Client: What chemical problem does this site pose for a nanobody? The target is a fluoroacetyl-CoA-specific thioesterase-like domain-containing protein from Thalassolituus.

Target: MQIGDRYELEVDITAAYTAQGLCTTIEERFPEVLATAKMIALMELAASRLMTPLLAAGELSVGVHVNVTHIAPTPVGASVKVSAEYLGKPADFYEFEVRLEDAAGIAGAGTHGRAIVAEERLLQGAERRR

Starting nanobody: QVQLVESGGGLVRPGGSLRLSCAASGSDFSIYSYGWYRQAPGKQRELVARIDPNGVANYADSVKGRFTISRDNAKNAVYLQMNSLKPEDTAVYYCNALLMRGRFEKYWGQGTQVTVSS

A model of the two together, with the target as the first chain:
Amino acid sequence: MQIGDRYELEVDITAAYTAQGLCTTIEERFPEVLATAKMIALMELAASRLMTPLLAAGELSVGVHVNVTHIAPTPVGASVKVSAEYLGKPADFYEFEVRLEDAAGIAGAGTHGRAIVAEERLLQGAERRR
Amino acid sequence: QVQLVESGGGLVRPGGSLRLSCAASGSDFSIYSYGWYRQAPGKQRELVARIDPNGVANYADSVKGRFTISRDNAKNAVYLQMNSLKPEDTAVYYCNALLMRGRFEKYWGQGTQVTVSS
């Protein structure tokens, strides 16, 4: 993976991708549009897929930081294109520009950092937090 | 609010050198990440070099060892030193600024033409 490498995925927005669809309670009401949390998940997926060739056996990539703006609401039933572009590794993290576009143009954008971790060591660290 | 103006492009023979400059104005220069992109006719714009606010540089494989990105916070300028130029380096070169911490901001310059030809 070198700077400027890109990955793009295309998805249709379903009711499960709304804040209402992600919510575990029935008391809150949220609009029937793409949730910011799901937009971020799709952006992470794009960056993660771009990193796949870097992973050795027993390694995973994990999100470290997200700095994005959700610019416009995308309705259920619309298609989006979600992309990541590798910007370089200024420290211990791989940095990406991430974007989400619908038929009307850009609807979300920002940056995302990911690290490579050994799965076993990560899970041991998580277990110690019990 | 950031304005970027590139300069230093031109015609050069293969093996030659050029130094591109990007003058930035309109905001605090020191907090931005800067990159040089290039676009050849019929091709997509590609990132060739990027330098973060701490001065750490990253390069595309096609330019490693030949190109050097730098920043001068006192002069609000970003530079791209291009050595050992090849015909495949012919492109319009664009300066780019990203604010990667806090709010996301992205700005482009107008571009400067680099032509490497016999």

Consultant: The site is mostly beta strand, with nonpolar patches among charged and polar groups. A binder has to cover the patches while offering partners to the polar groups it shields from water. All structures and binding outcomes here are computed, not measured. Numbering runs sequentially along each chain, with no antibody scheme. Each round changes the template, the best binder so far.

Client: Does aspartate 52 to glutamate, in CDR2, leave binding unchanged?

Consultant: No, predicted binding goes down. Both side chains rest on the target's Pro90. The binder's Asn54 gains a hydrogen bond to that proline's backbone and its Arg101 a salt bridge to Glu95, but its Tyr37 and Phe104 lose hold of Glu85 and Glu97, respectively. The longer acid may shift the fit. Aspartate stays.

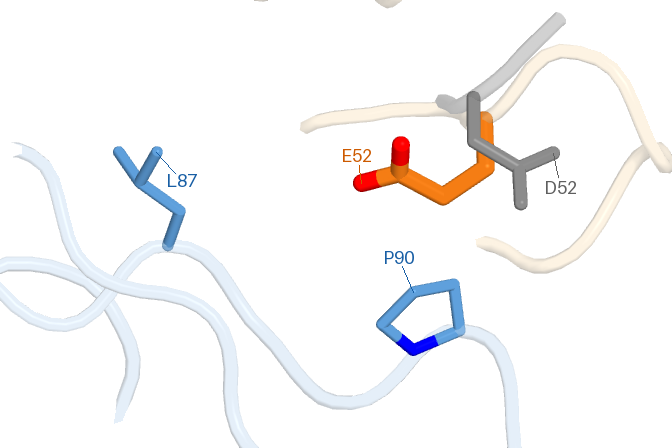
Aspartate 52 to glutamate near Leu87 and Pro90, with the old side chain gray, the new one orange and target residues blue. Throughout, dashed lines are the polar contacts of just the one model drawn; the description keeps to bonds found in a majority of the models.

Client: Should tyrosine 59 to lysine with phenylalanine 104 to isoleucine bind worse than the template?

Consultant: Yes, far worse by prediction, with no reliable pose. In the template, CDR2's Tyr59 only grazes the target's Ile3, while CDR3's Phe104 lies against its Glu97, Ala109, Gly110 and Thr111. Losing that ring is a plausible cause, but the changes come together. Both are dropped.

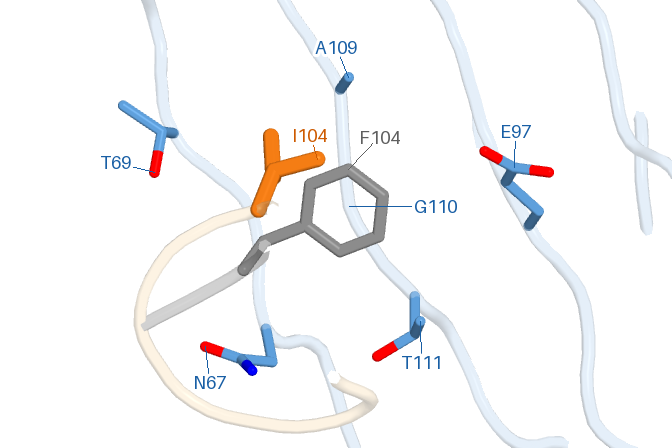
Phenylalanine 104 to isoleucine, with target Glu97, Ala109, Gly110 and Thr111.

Client: Could methionine 100 to threonine, in CDR3, give a tighter hold?

Consultant: No, the modelled hold is looser. Methionine reaches the target's Leu87, Glu95 and Thr111, and its backbone hydrogen bonds to Asn67 and Thr111. Threonine keeps only the Asn67 bond and the Thr111 packing, probably because it is too short. Methionine stays.

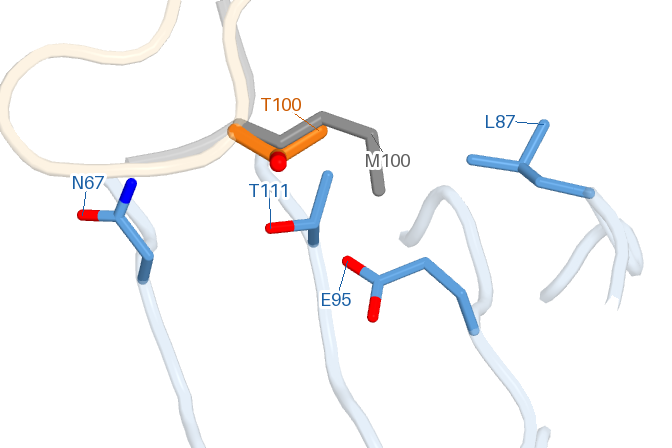
Methionine 100 to threonine, with target Asn67, Leu87, Glu95 and Thr111.

Client: Would arginine 101 to serine bind any differently?

Consultant: No, essentially the same in the prediction. Either CDR3 residue just brushes the target's Asn67, so there seems little to lose. The template stands.

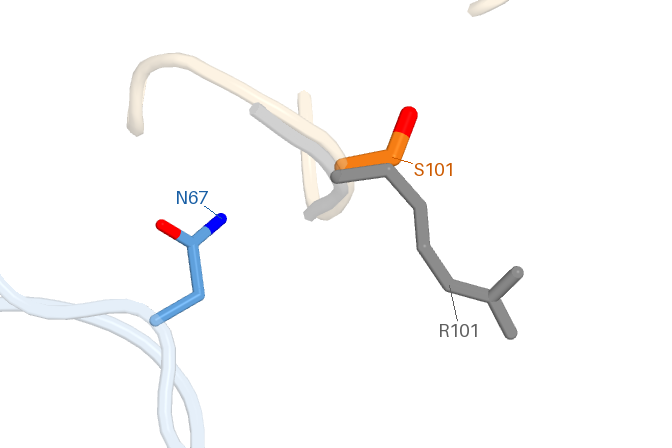
Arginine 101 to serine beside target Asn67.

Client: Does arginine 101 to lysine leave binding unchanged?

Consultant: Yes, predicted binding is about level. Lysine also skims the target's Asn67, and keeping the charge does no better than removing it. Arginine remains.

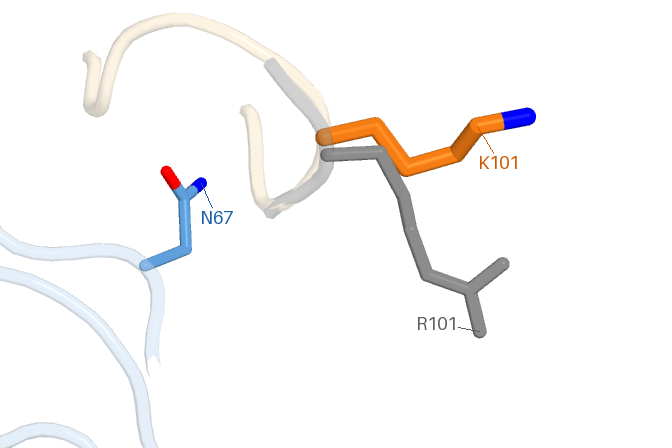
Arginine 101 to lysine beside target Asn67.

Client: We are choosing designs to keep, so should phenylalanine 104 to tyrosine bind worse?

Consultant: No, it should bind better. The ring still covers the target's Ala109 and Gly110, and although Thr111 packing goes, tyrosine hydrogen bonds to Glu97 and Arg99. Its hydroxyl can both donate and accept, which likely suits that acid and base. This becomes the template.

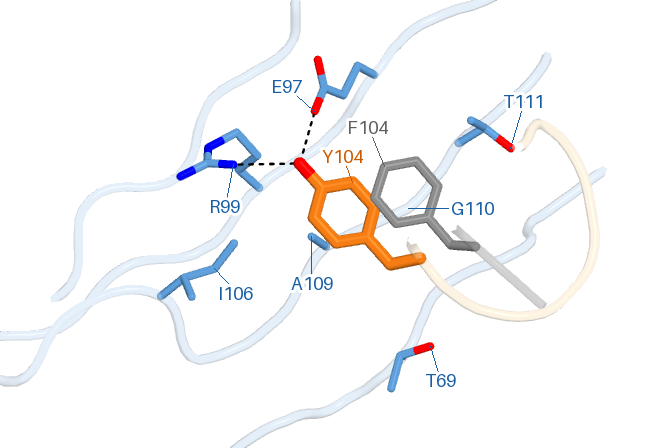
Phenylalanine 104 to tyrosine, with target Glu97, Arg99, Ala109 and Gly110.

Client: Could tyrosine 104 to valine tighten the hold?

Consultant: No, the computed hold is far looser. Valine packs against the target's Val68, Ala109 and Gly110 but cannot bond to Glu97 or Arg99. A small nonpolar group appears a poor substitute for the ring and hydroxyl. Tyrosine stays.

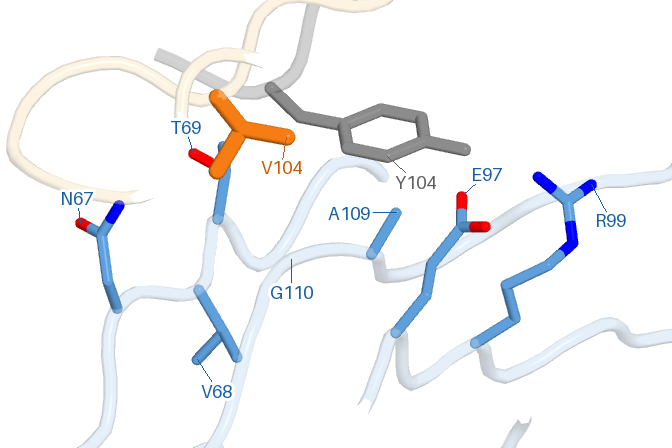
Tyrosine 104 to valine, with target Val68, Glu97, Arg99, Ala109 and Gly110.

Client: Would leucine 99 to alanine with arginine 101 to lysine bind any differently?

Consultant: Yes, more strongly, the prediction says. The binder's residue 99 hardly meets the target's Thr111 either way. In this template Arg101 engages the target's His65 and Glu95, which lysine gives up. The binder's Met100 loses its Leu87 packing and Thr111 bond, while its Leu98 gains Thr111 and its Tyr104 backbone bonds to Thr69. CDR3 seems to resettle. Lysine alone is neutral on the earlier template, but alanine has no separate test, so the pair shares the credit and both carry forward.

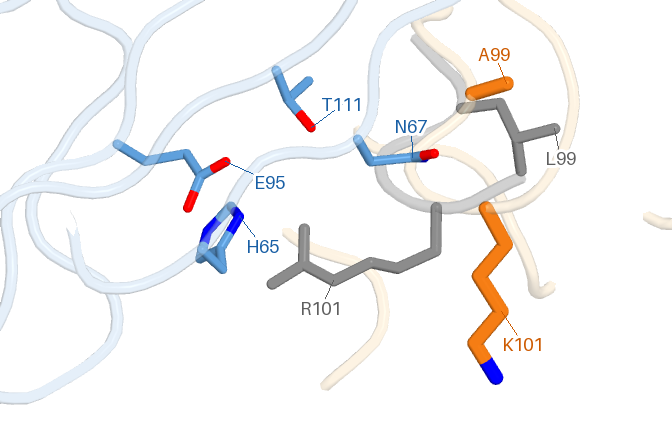
Leucine 99 to alanine and arginine 101 to lysine, with target His65, Asn67, Glu95 and Thr111.

Client: Does arginine 50 to lysine, in CDR2, leave binding unchanged?

Consultant: No, modelled binding falls. Both lean on the target's Leu87, but the binder's Met100 loses its backbone bond to Asn67. Arginine's broad, flat end may seat the binder better, though the local contacts do not show why. Arginine stays.

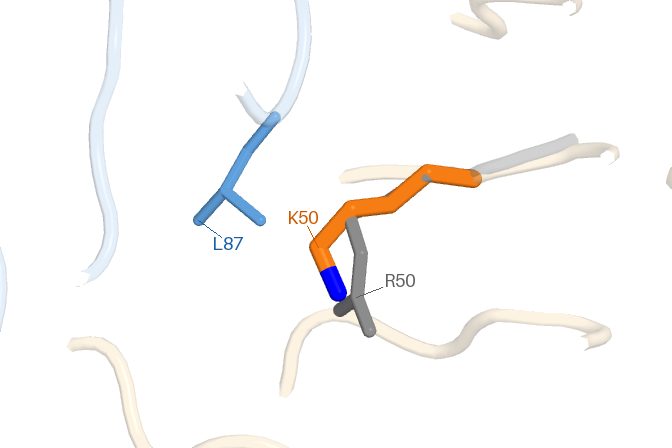
Arginine 50 to lysine beside target Leu87.

Client: Should asparagine 58 to tyrosine, also in CDR2, bind worse than the template?

Consultant: Yes, it is expected to. Tyrosine keeps the contact with the target's Gly88 and the bond to its Lys89 backbone, and adds packing on Ile3 and Lys89. Yet the binder's Val56 leaves Pro90, its Leu98 leaves Thr111 and its Met100 loses the Asn67 bond. The bulk may win local contact at the expense of overall fit. Asparagine stays.

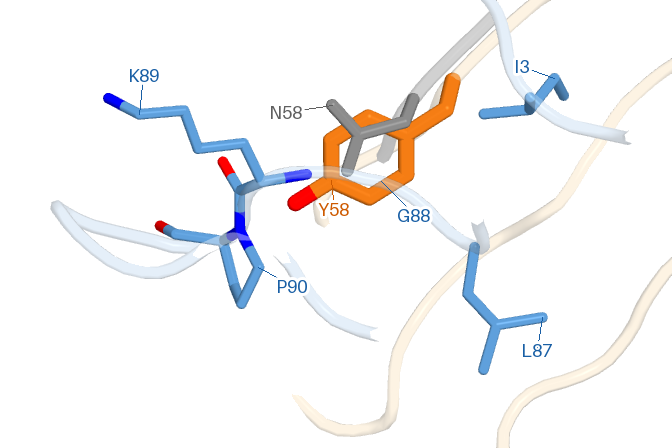
Asparagine 58 to tyrosine, with target Ile3, Gly88, Lys89 and Pro90.

Client: Could glycine 102 to serine, in CDR3, give a tighter hold?

Consultant: No, a much looser one is predicted. Glycine's backbone bond to the target's Asn67 disappears, as do the binder's Tyr104 bond to Thr69 and its Leu98 packing on Glu97 and Thr111. Glycine allows backbone angles that other residues resist, which this loop may need. It stays.

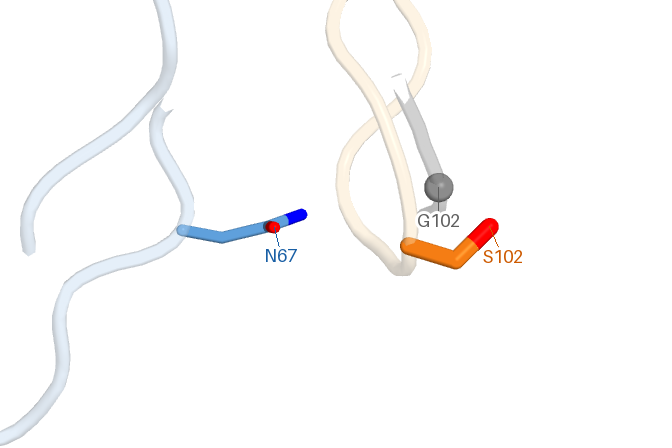
Glycine 102 to serine beside target Asn67.

Client: Would tyrosine 59 to leucine bind any differently?

Consultant: No, computed binding is much the same. Both sit at the fringe, scarcely reaching the target's Ile3. The binder's Asp61 adds packing on Gln2 without evident benefit. The template stands.

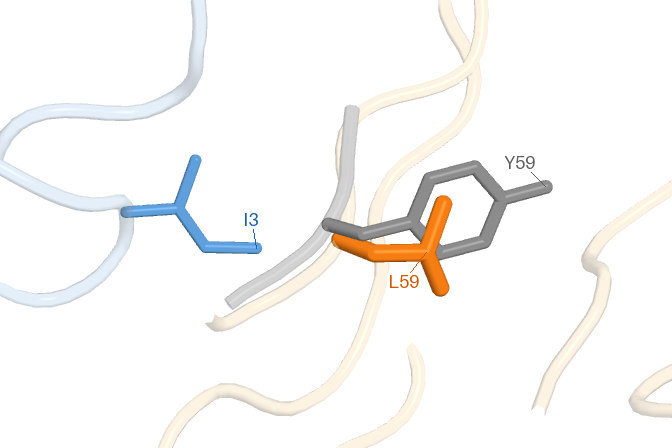
Tyrosine 59 to leucine beside target Ile3.

Client: Does glycine 102 to leucine with tyrosine 104 to lysine leave binding unchanged?

Consultant: No, predicted binding drops sharply, and no trustworthy pose emerges. The pair removes the glycine that bonds to the target's Asn67 and the ring that covers its Ile106, Ala109 and Gly110. Either loss might suffice. Neither change is kept.

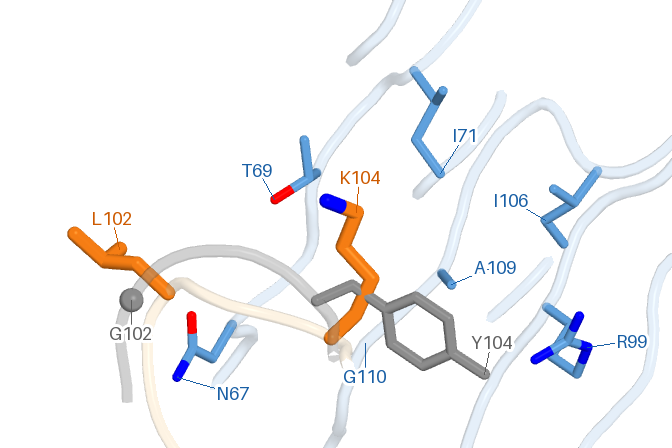
Glycine 102 to leucine and tyrosine 104 to lysine, with target Asn67, Ile106, Ala109 and Gly110.

Client: Should tyrosine 104 to histidine with lysine 106 to asparagine bind worse?

Consultant: Yes, worse in the prediction. Histidine keeps the target's Thr69, Ala109 and Gly110 but loses Ile106 and the bonds to Glu97 and Arg99. Asparagine, further along CDR3, trades lysine's salt bridge with Glu97 for a hydrogen bond and removes a positive charge near the target's Arg99. A weaker grip on Glu97 may matter, but the changes cannot be separated. Both are dropped.

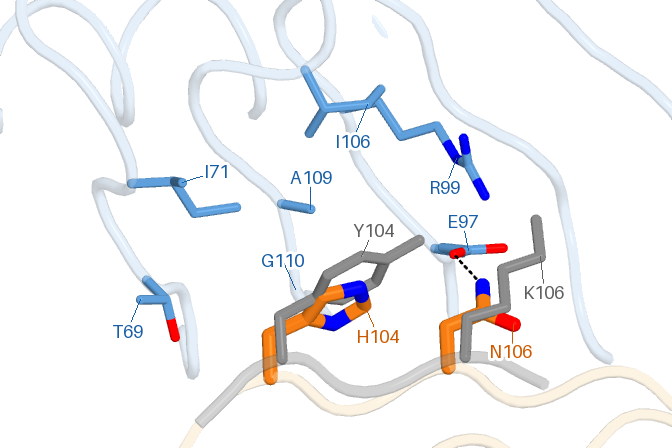
Tyrosine 104 to histidine and lysine 106 to asparagine, with target Glu97, Arg99, Ala109 and Gly110.

Client: Could tyrosine 104 to threonine tighten the hold?

Consultant: No, the modelled hold is far looser. Threonine finds hydrogen bonds to the target's Thr69 and Ala109 backbone, but misses Glu97, Arg99 and Ile106, and the binder's Gly102 loses its Asn67 bond. A hydroxyl apparently needs the ring's reach. Tyrosine stays.

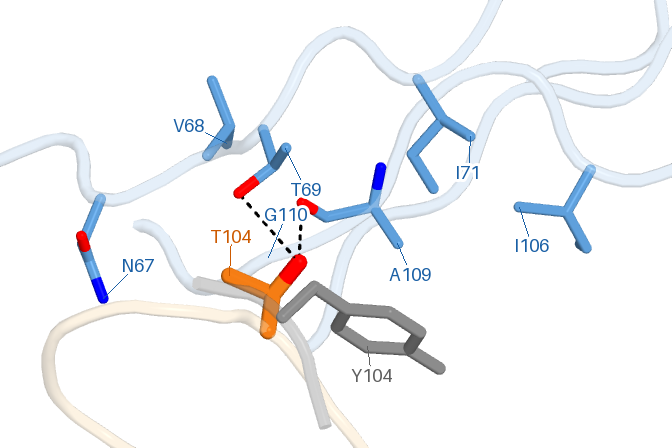
Tyrosine 104 to threonine, with target Asn67, Thr69, Ile106 and Ala109.

Client: Would tyrosine 104 to methionine bind any differently?

Consultant: Yes, far more weakly by prediction. Methionine covers the target's Ala109 and Gly110 but loses Ile106 and the bonds to Thr69, Glu97 and Arg99. Length without a ring or hydroxyl seems insufficient. The template stands.

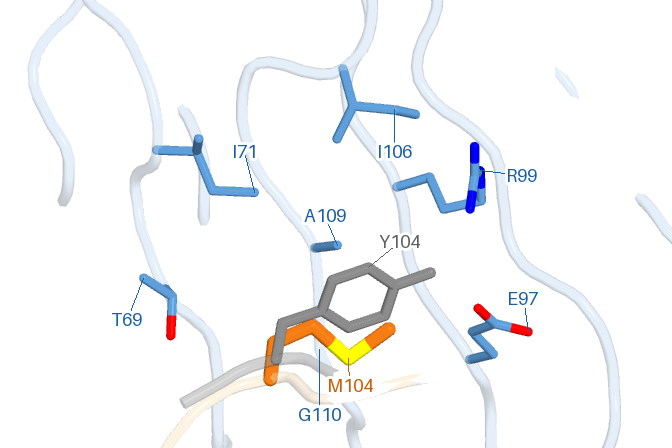
Tyrosine 104 to methionine, with target Thr69, Glu97, Arg99, Ala109 and Gly110.

Client: Does aspartate 52 to alanine leave binding unchanged?

Consultant: No, predicted binding goes up. Both only graze the target's Pro90 in this template, but the binder's Asn54 gains a hydrogen bond to that proline's backbone. The glutamate variant has that bond too and fares worse, so it cannot be the whole explanation. A small, uncharged residue may simply sit more easily beside nonpolar proline. Alanine is kept.

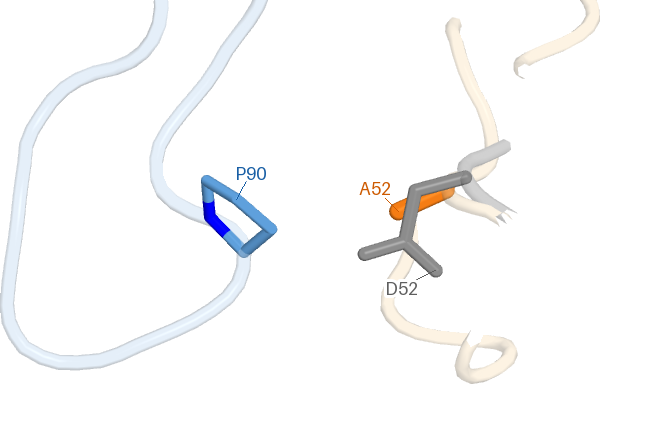
Aspartate 52 to alanine beside target Pro90.

Client: Which design is best overall?

Consultant: That one, with Ala52, Ala99, Lys101 and Tyr104. It is predicted to bind far better than the start, with a confidently modelled interface.

Final nanobody: QVQLVESGGGLVRPGGSLRLSCAASGSDFSIYSYGWYRQAPGKQRELVARIAPNGVANYADSVKGRFTISRDNAKNAVYLQMNSLKPEDTAVYYCNALAMKGRYEKYWGQGTQVTVSS

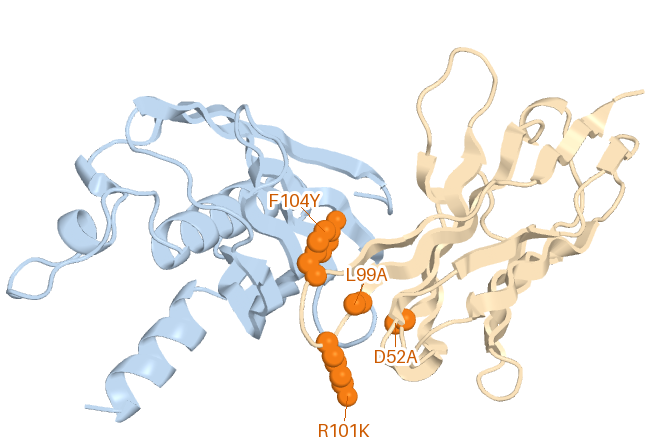
The final complex, with the target pale blue, the binder pale orange and side chains that differ from the start as orange spheres.

Client: So what does this target want from a binder?

Consultant: The predictions favor a CDR3 with tyrosine at 104, its ring over the target's Ile106, Ala109 and Gly110 and its hydroxyl at Glu97 and Arg99. They favor glycine at 102 and long methionine at 100, both bonding to the target's Asn67 through their backbones. The binder's Leu98 and Lys106 support this around Glu97, though neither is tested alone, and Ala99 with Lys101 is favored as a pair.

In CDR2 they favor arginine at 50 against the target's Leu87, small neutral alanine at 52 near Pro90, and compact asparagine at 58 bonding to the Lys89 backbone. Framework Tyr37, Leu47 and Asp61 add contacts whose importance is untested. Positions 59 and 101 tolerate the single changes tried.

The predictions argue against nonaromatic residues at 104, a side chain at 102, a short one at 100, lysine at 50, an acid at 52 and bulk at 58. Above all, they discourage adding local contacts at the cost of CDR3's backbone bonds to the target.